# An antibody Fv against an AsnC-like protein

The target was an AsnC-like helix-turn-helix protein from Defluviimonas, possibly a single domain of it.

Target sequence: MRCVFVQFRCHPGQTYGVADAIYDREVVSELYSTSGEYDLMAKVYVPEDADVGHWLNEKLFDIPGISRTLTTMTFRAF

Starting Fv, numbered sequentially along each chain: VH: EVQLQQSGTVLARPGASVKMSCEASGYILDFLMLHWVKQRPGQGLEWIGAIRRHNEKTSYIQKFKGKAKLTAVTSTTSVYMELSSLTNEDSAVYYCTLAQHYPPDMYWGQGTLVTVSA VL: EIVLTQSPVTLSVTPGDSVSLSCRASRDISIDLHWFQQTSHESPRLLIKYASESMSGIPSRFSGSGSGTDFTLSINSVETEDFGMYFCQQNRERPYTFGGGTKLEIK

Here is the predicted structure of the unmutated complex.
């Protein structure tokens, strides 16, 4: 599996509902509320054979209440 | 290592209720869901529903709404399934399971045998 | 709900044969198809996750392939410990569903 980080901007008042829906998808390792431009940050492991963008769209990005996402690809852990 | 320990065999009469337990040992994340699966003798597997322990959020397949009730105890890693209005069709092994996304793994309890007979 | 159809229902083979087990979904489930083994009266064991990702400790003779609606579990050179039931499961959407199973038995 490949590690990526996903940040979610949520519509006002919908962050907890979005977080609950993210948990229901059973595909995140860590999920945090954050300050700043984004409301949530997730550590997500994507199957090796999957297209990352397609997989995230199918697993997470169809959740109601998300206004914007930022996906950060990783290459090496130190 | 995570282990799921289920309660023992139940002998029940038609129309009764049974409550069985599933207790996790080892480290598990609060947001993981425990799933329940039915297997009748010599038959396949049937998903019943799931519960997220920390907030008791549940989901059920339509067939088991009103038949099965999932609950949790907040001070332990235990979850419970209650089956009501038992019939012979409820005679089966019932498994609790836990899917971990990363590292990828799946844990199964040893199963609880329920036998419904007069 | 998504129906998974497994074939064949029973597969009789001699140890050393190579086999393929089929699972077909009633709708596109992408790669959200997982394979389980159940030998004897024990609980099922996860072999393959996301159509093709082998679990840690699973012998390399097991492999999975497919996407969308058609999926295959391959066993290259069956060993005596492999005889038993094989189930596919989807977690694309709730309710999660299982296939009816394929019994792998000695010829």
């Amino acid at each position: 599996m490949r590690c990526v980080f996903v940040q979610f901007r949520c519509h006002p008042g919908q962050t907890y509902g979005v977080a609950d829906a993210i948990y229901d998808r059973e595909v995140v390792s860590e999920l945090y509320s954050t300050s700043g431009e984004y409301d949530l940050m997730a550590k997500v492991y994507v199957p090796e054979d999957a297209d990352v963008g397609h997989w995230l769209n199918e697993k997470l990005f169809d959740i109601p209440g998300i206004s914007r996402t930022l996906t950060t690809m990783t290459f090496r852990a130190f | 290592e995570v282990q799921l320990q289920q309660s023992g065999t139940v002998l029940a009469r038609p129309g009764a209720s049974v409550k069985m337990s599933c207790e996790a040992s080892g480290y598990i994340l609060d947001f993981l869901m425990l799933h329940w699966v039915k297997q009748r003798p010599g038959q396949g597997l049937e998903w019943i529903g799931a519960i997220r322990r920390h907030n008791e959020k549940t989901s059920y397949i339509q067939k088991f709404k009103g038949k099965a009730k999932l609950t949790a105890v907040t001070s332990t890693t235990s979850v419970y399934m209650e089956l009501s209005s038992l019939t012979n069709e409820d005679s089966a092994v019932y498994y609790c399971t836990l899917a971990q996304h990363y590292p990828p793994d799946m844990y199964w309890g040893q199963g609880t045998l329920v036998t419904v007979s007069a | 709900e998504i129906v998974l159809t497994q074939s064949p229902v029973t597969l009789s083979v001699t140890p050393g044969d190579s086999v393929s087990l089929s699972c077909r979904a009633s709708r596109d489930i992408s790669i959200d198809l997982h394979w389980f083994q159940q030998t004897s009266h024990e609980s099922p064991r996860l072999l393959i996750k996301y159509a093709s990702e082998s679990m840690s400790g699973i012998p390399s003779r097991f492999s999975g392939s497919g996407s969308g609606t058609d999926f295959t579990l391959s066993i290259n050179s069956v060993e005596t410990e492999d005889f038993g039931m094989y189930f596919c499961q989807q977690n694309r959407e709730r309710p999660y569903t299982f296939g009816g199973g394929t019994k792998l038995e000695i010829k």

All structures and outcomes here were predicted computationally, and none was tested experimentally.

## The heavy-chain loops and their light-chain neighbors

The first design changed VH tyrosine 102 to tryptophan and VL aspartate 32 to glutamine. Predicted binding was greatly reduced, and the starting Fv remained the working design. VH Tyr102 had rested against target Met1 and Tyr45, while VL Asp32 had formed a salt bridge with target Lys59. Added bulk or lost charge could have been responsible, but no reliable pose emerged to distinguish them.

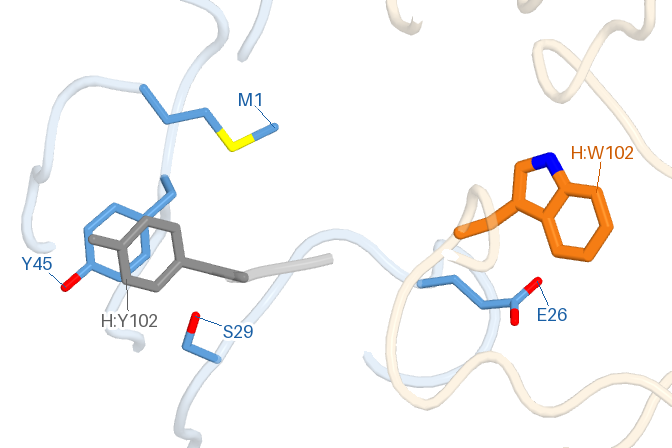
VH tyrosine 102 to tryptophan, overlaid on the earlier pose near target Met1 and Tyr45, with the old side chain gray, the new one orange and target residues blue. Only one of the repeated predictions is pictured each time, with dashes for its possible hydrogen bonds; the description keeps to bonds found in a majority of the models.

Changing VH arginine 52 to threonine and VH tyrosine 102 to lysine also greatly reduced predicted binding, leaving the complex poorly defined. VH Arg52 had paired with Asp20 and Asp24 on a target helix and leaned on Tyr23. Threonine lacks the reach and charge for that role, though losing the ring at VH 102 may also have mattered.

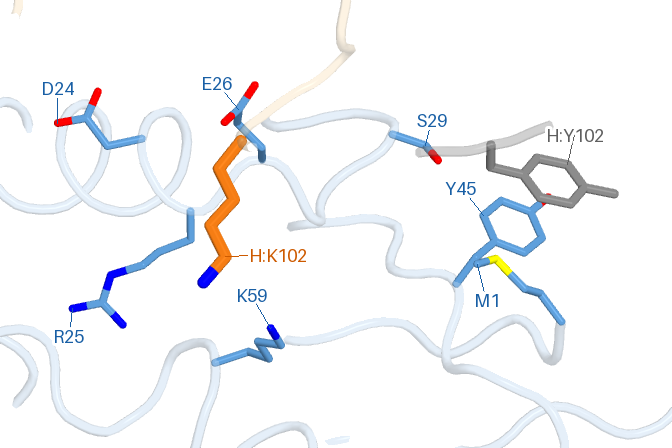
VH tyrosine 102 to lysine, overlaid on the earlier pose near target Met1, Glu26 and Tyr45.

With VH lysine 57 to tyrosine and VL serine 52 to lysine, predicted binding was unchanged, and neither mutation was kept. VH Lys57 had formed salt bridges with the same two aspartates, whereas tyrosine only grazed target Asp24. VL 52 stayed marginal to target Asp49. VH Arg52 gained packing against target Asp20, suggesting that one well-placed cation could serve this acidic pair.

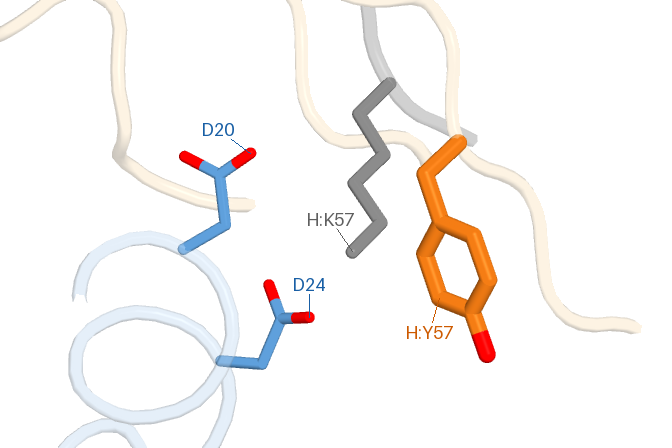
VH lysine 57 to tyrosine beside target Asp20 and Asp24.

The next design combined VL asparagine 91 to tyrosine with VL arginine 92 to proline. Predicted binding was reduced. Position 91 lost its faint contact with target Lys59, and position 92 exchanged a salt bridge to target Glu58 for packing on Val27 and Lys59. VH His101 and Tyr102 both lost contact with target Met1, so the disturbance apparently spread beyond the mutated loop.

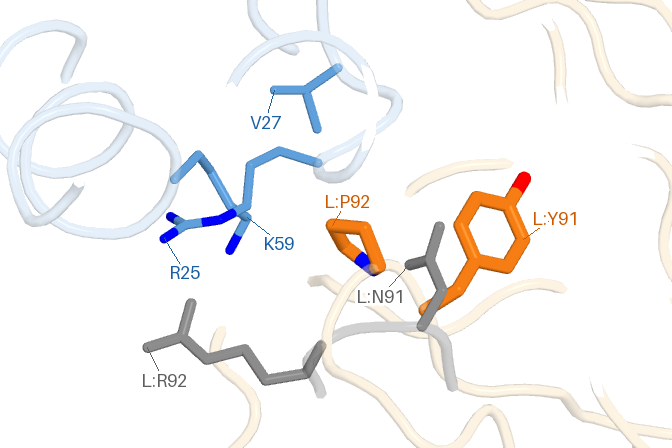
VL arginine 92 to proline and asparagine 91 to tyrosine near target Val27 and Lys59, with the old binder overlaid on the new pose.

Three mutations followed: VH methionine 33 to histidine, VH histidine 101 to isoleucine and VL arginine 94 to alanine. Predicted binding was sharply reduced, without a dependable pose. VH Met33 had packed against target Glu26, and VL Arg94 had formed a salt bridge with it. VH His101 had hydrogen-bonded to the backbone of target Val27 and Tyr45, which an isoleucine side chain cannot do. These losses could not be weighed separately.

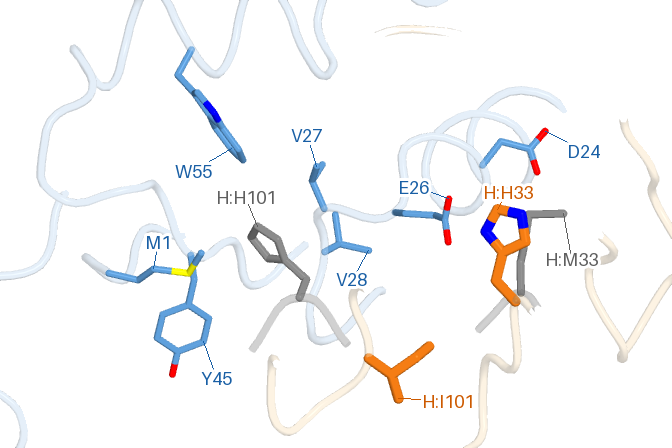
VH histidine 101 to isoleucine and methionine 33 to histidine, overlaid on the earlier pose near target Glu26, Val27 and Tyr45.

## The target's Glu58 helix and Glu26 loop

VL serine 30 to threonine, together with VL arginine 92 to glycine, left predicted binding unchanged and was not retained. Threonine preserved serine's hydrogen bond to target Glu58 and added packing, while glycine gave up the salt bridge there. That bridge therefore seemed dispensable, at least with threonine alongside.

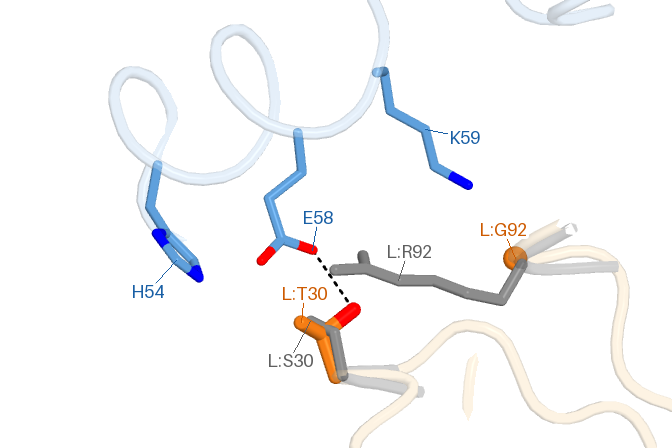
VL serine 30 to threonine and arginine 92 to glycine near target Glu58 and Lys59.

Changing VH histidine 101 to tyrosine and VL asparagine 91 to isoleucine improved predicted binding, and this became the working design. Histidine had touched target Met1, Val27 and Trp55. The larger tyrosine lay along target Glu26, Val27, Val28 and Ser29 and hydrogen-bonded to the Glu26 backbone. VL Ile91 made no lasting target contact, so the ring's fit along this stretch was the likelier explanation, although an indirect contribution from isoleucine remained possible.

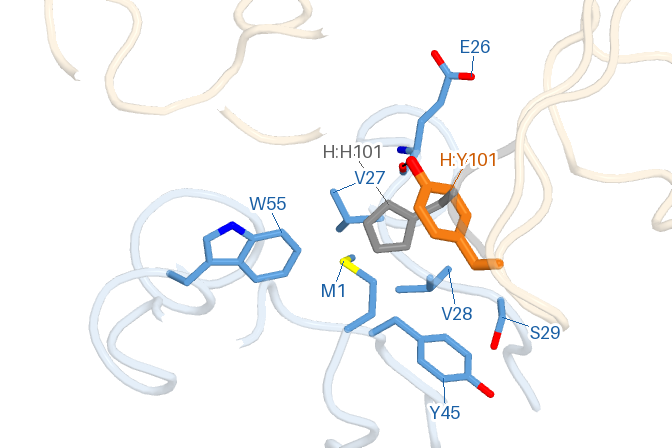
VH histidine 101 to tyrosine beside target Glu26, Val27, Val28 and Ser29.

## The target's Asp20 helix and nearby polar contacts

The next design introduced VH leucine 29 to arginine, VH phenylalanine 31 to asparagine and VL arginine 92 to tyrosine. Predicted binding was reduced. VH Arg29 only brushed target Ser29 and Leu31. VH Asn31 still touched target Tyr23 and added a hydrogen bond, but offered less surface than phenylalanine. VL Tyr92 lost the bridge to target Glu58. Because glycine had been tolerated there, that lost charge alone was an unlikely explanation.

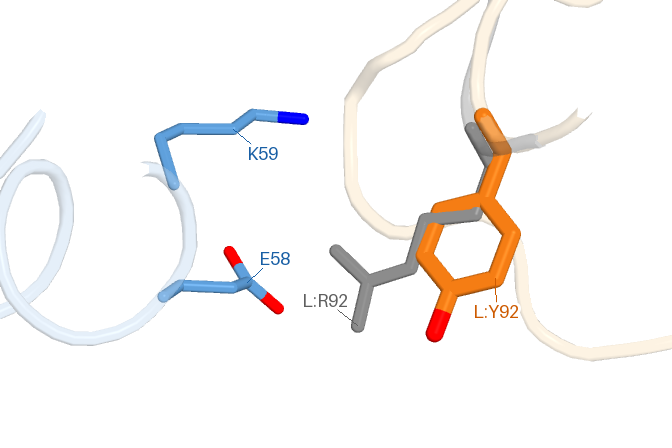
VL arginine 92 to tyrosine near target Glu58 and Lys59.

When VH arginine 52 to tyrosine was paired with VL serine 30 to lysine, predicted binding was greatly reduced, and no trustworthy pose was found. VL Ser30 had by then been making little contact with target Glu58, whereas VH Arg52 had held target Asp20 and Asp24. As with threonine, removing the cation from this acidic patch was the probable cost.

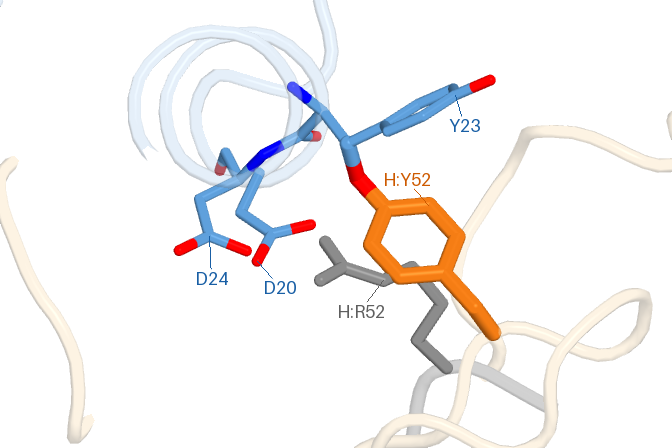
VH arginine 52 to tyrosine near target Asp20, Tyr23 and Asp24.

VH leucine 32 to glycine, VL lysine 49 to glutamine and VL tyrosine 96 to arginine came next. Predicted binding was unchanged, so the working design stood. VH 32 lost only a glancing contact with target Val28, and VL 49, a framework position, still packed against target Met1. VL Arg96 replaced tyrosine's hydrogen bond to target Glu26 with a salt bridge, suggesting that either long donor could satisfy the carboxylate.

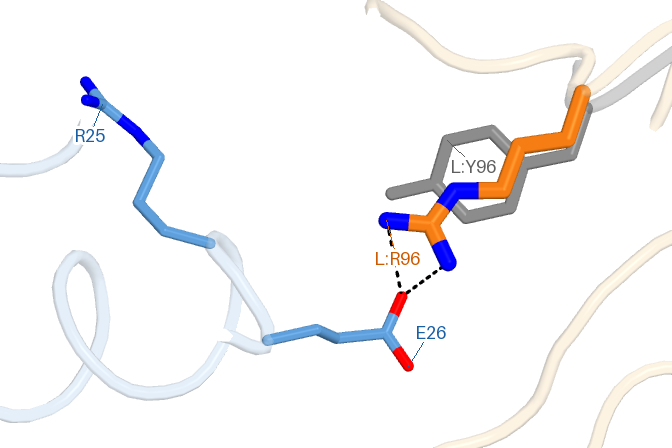
VL tyrosine 96 to arginine beside target Arg25 and Glu26.

A design with VH tyrosine 102 to histidine, VL aspartate 32 to asparagine and VL tyrosine 96 to isoleucine showed greatly reduced predicted binding. The pose shifted. VH 102, previously against target Lys43 and Tyr45, scarcely reached Tyr45. VL Asn32 lost the bridge to target Lys59 and lay against Arg25, while VL Ile96 could not hydrogen-bond to target Glu26. Both neutral replacements of VL Asp32 had now accompanied large losses, hinting that its charge mattered.

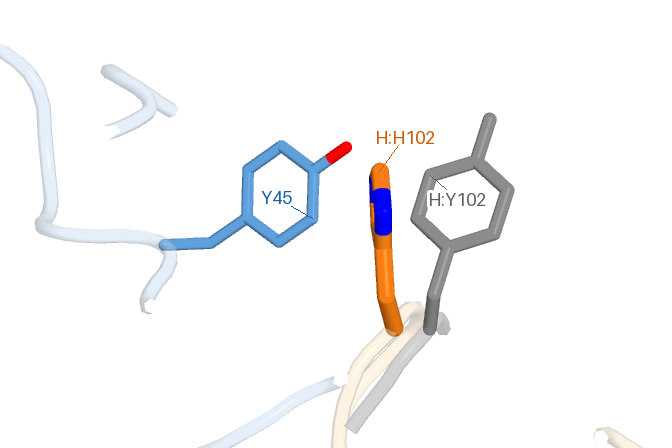
VH tyrosine 102 to histidine near target Tyr45, with the old binder overlaid on the new pose.

## The surface around target Met1, Tyr45 and Pro47

Combining VL serine 30 to aspartate, VL tyrosine 50 to phenylalanine and VL tyrosine 96 to asparagine reduced predicted binding. VL Phe50 preserved the packing on target Met1, Pro47 and Trp55. VL Asp30 traded a faint contact with target Glu58 for one with His54. VL Asn96 lost the hydrogen bond to target Glu26, probably because it was too short, and this was the clearest loss.

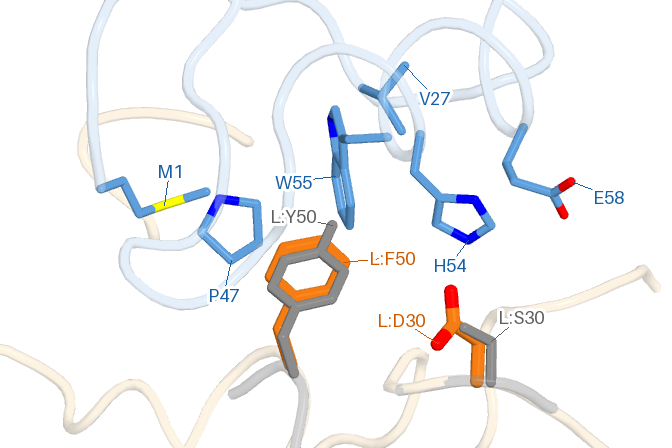
VL tyrosine 50 to phenylalanine and serine 30 to aspartate near target Met1, Pro47, His54 and Trp55.

Another design changed VH leucine 29 to arginine, VH methionine 33 to phenylalanine and VH tyrosine 102 to glutamate. Predicted binding improved, and all three entered the working design. Where leucine had made no stable contact, VH Arg29 hydrogen-bonded to target Tyr32 and the Ser29 backbone and packed against Glu30. VH Phe33 maintained the packing on target Glu26. VH Glu102 replaced ring packing with a salt bridge to target Lys43 and a hydrogen bond to Tyr45, despite the like charge of nearby Glu30. No mutation could be credited alone, and VH Arg29 had earlier appeared in a design with reduced predicted binding.

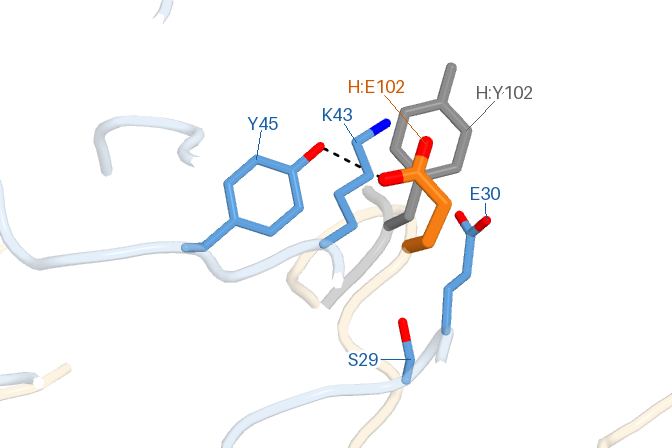
VH tyrosine 102 to glutamate among target Ser29, Glu30, Lys43 and Tyr45.

VH proline 104 to threonine with VL tyrosine 50 to isoleucine greatly reduced predicted binding. Threonine lost proline's packing on target Tyr45 and barely reached Met1. Isoleucine kept target Met1 and Pro47 but lost Trp55, and VH Glu102 lost its bridge to target Lys43. A branched side chain may have fitted this surface less well than a flat ring.

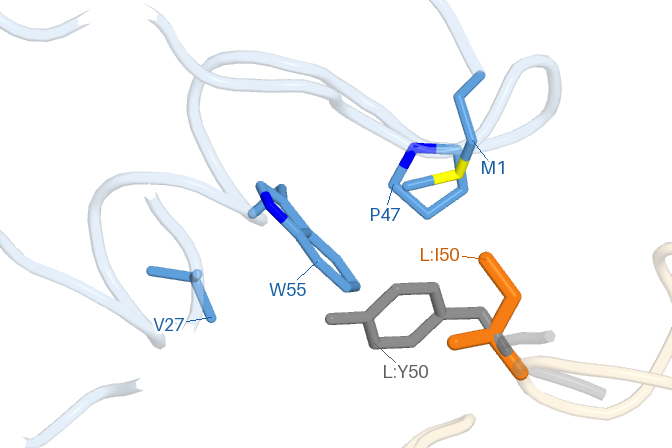
VL tyrosine 50 to isoleucine near target Met1, Pro47 and Trp55.

At the same positions, VH proline 104 to tyrosine and VL tyrosine 50 to phenylalanine improved predicted binding, and both were kept. VH Tyr104 had no persistent target contact, and VL Phe50 touched only target Met1 and Pro47. The Trp55 contact and Lys43 bridge were lost here too, so those losses alone could not explain the preceding result. VH Tyr101 gave up target Glu26 but gained Met1 and Tyr45, and VH Arg52 packed against target Tyr23. The benefit may have come from this rearrangement, since the mutated residues' own contacts did not account for it.

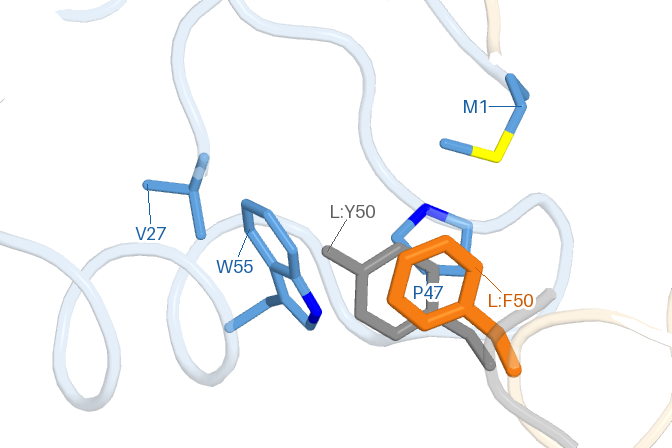
VL tyrosine 50 to phenylalanine near target Met1, Pro47 and Trp55.

## The interface as a whole

That design was the best overall, with a confidently modelled interface and predicted binding greatly improved over the start. It carried VH Arg29, Phe33, Tyr101, Glu102 and Tyr104, and VL Phe50 and Ile91.

Its sequence: VH: EVQLQQSGTVLARPGASVKMSCEASGYIRDFLFLHWVKQRPGQGLEWIGAIRRHNEKTSYIQKFKGKAKLTAVTSTTSVYMELSSLTNEDSAVYYCTLAQYEPYDMYWGQGTLVTVSA VL: EIVLTQSPVTLSVTPGDSVSLSCRASRDISIDLHWFQQTSHESPRLLIKFASESMSGIPSRFSGSGSGTDFTLSINSVETEDFGMYFCQQIRERPYTFGGGTKLEIK

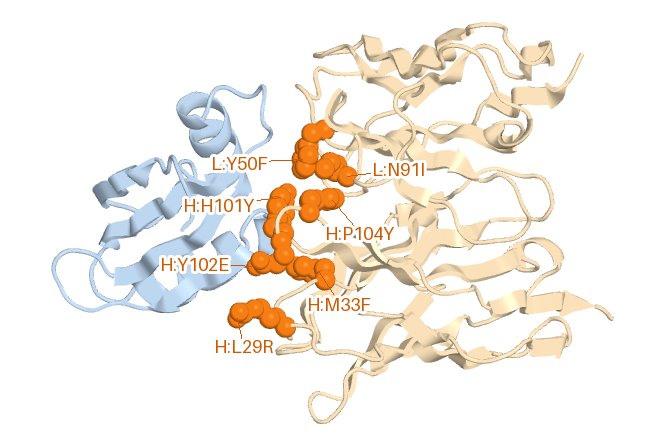
The whole final complex, with the target pale blue, the binder pale orange and side chains that differ from the start as orange spheres.

The predictions favored polar anchors around an aromatic center, although mutations always came in groups, so individual preferences remained inferences. Target Asp20 and Asp24 called for arginine at VH 52, with VH Lys57 more replaceable, and target Lys59 for aspartate at VL 32. Target Glu26 was served by VH His35, VL Arg94 and a long hydrogen-bond donor, tyrosine or arginine, at VL 96.

For packing, the predictions favored tyrosine at VH 101 against target Met1, Val27 to Ser29 and Tyr45, and an aromatic ring at VL 50 over target Met1 and Pro47. Phenylalanines at VH 31 and 33 covered target Tyr23 and Glu26, respectively. Glutamate suited VH 102, where it ended up hydrogen-bonded to target Ser29.

The predictions disfavored designs that neutralized VH Arg52 or VL Asp32, shortened VL 96, put isoleucine at VH 101 or VL 50, or placed tryptophan, lysine or histidine at VH 102.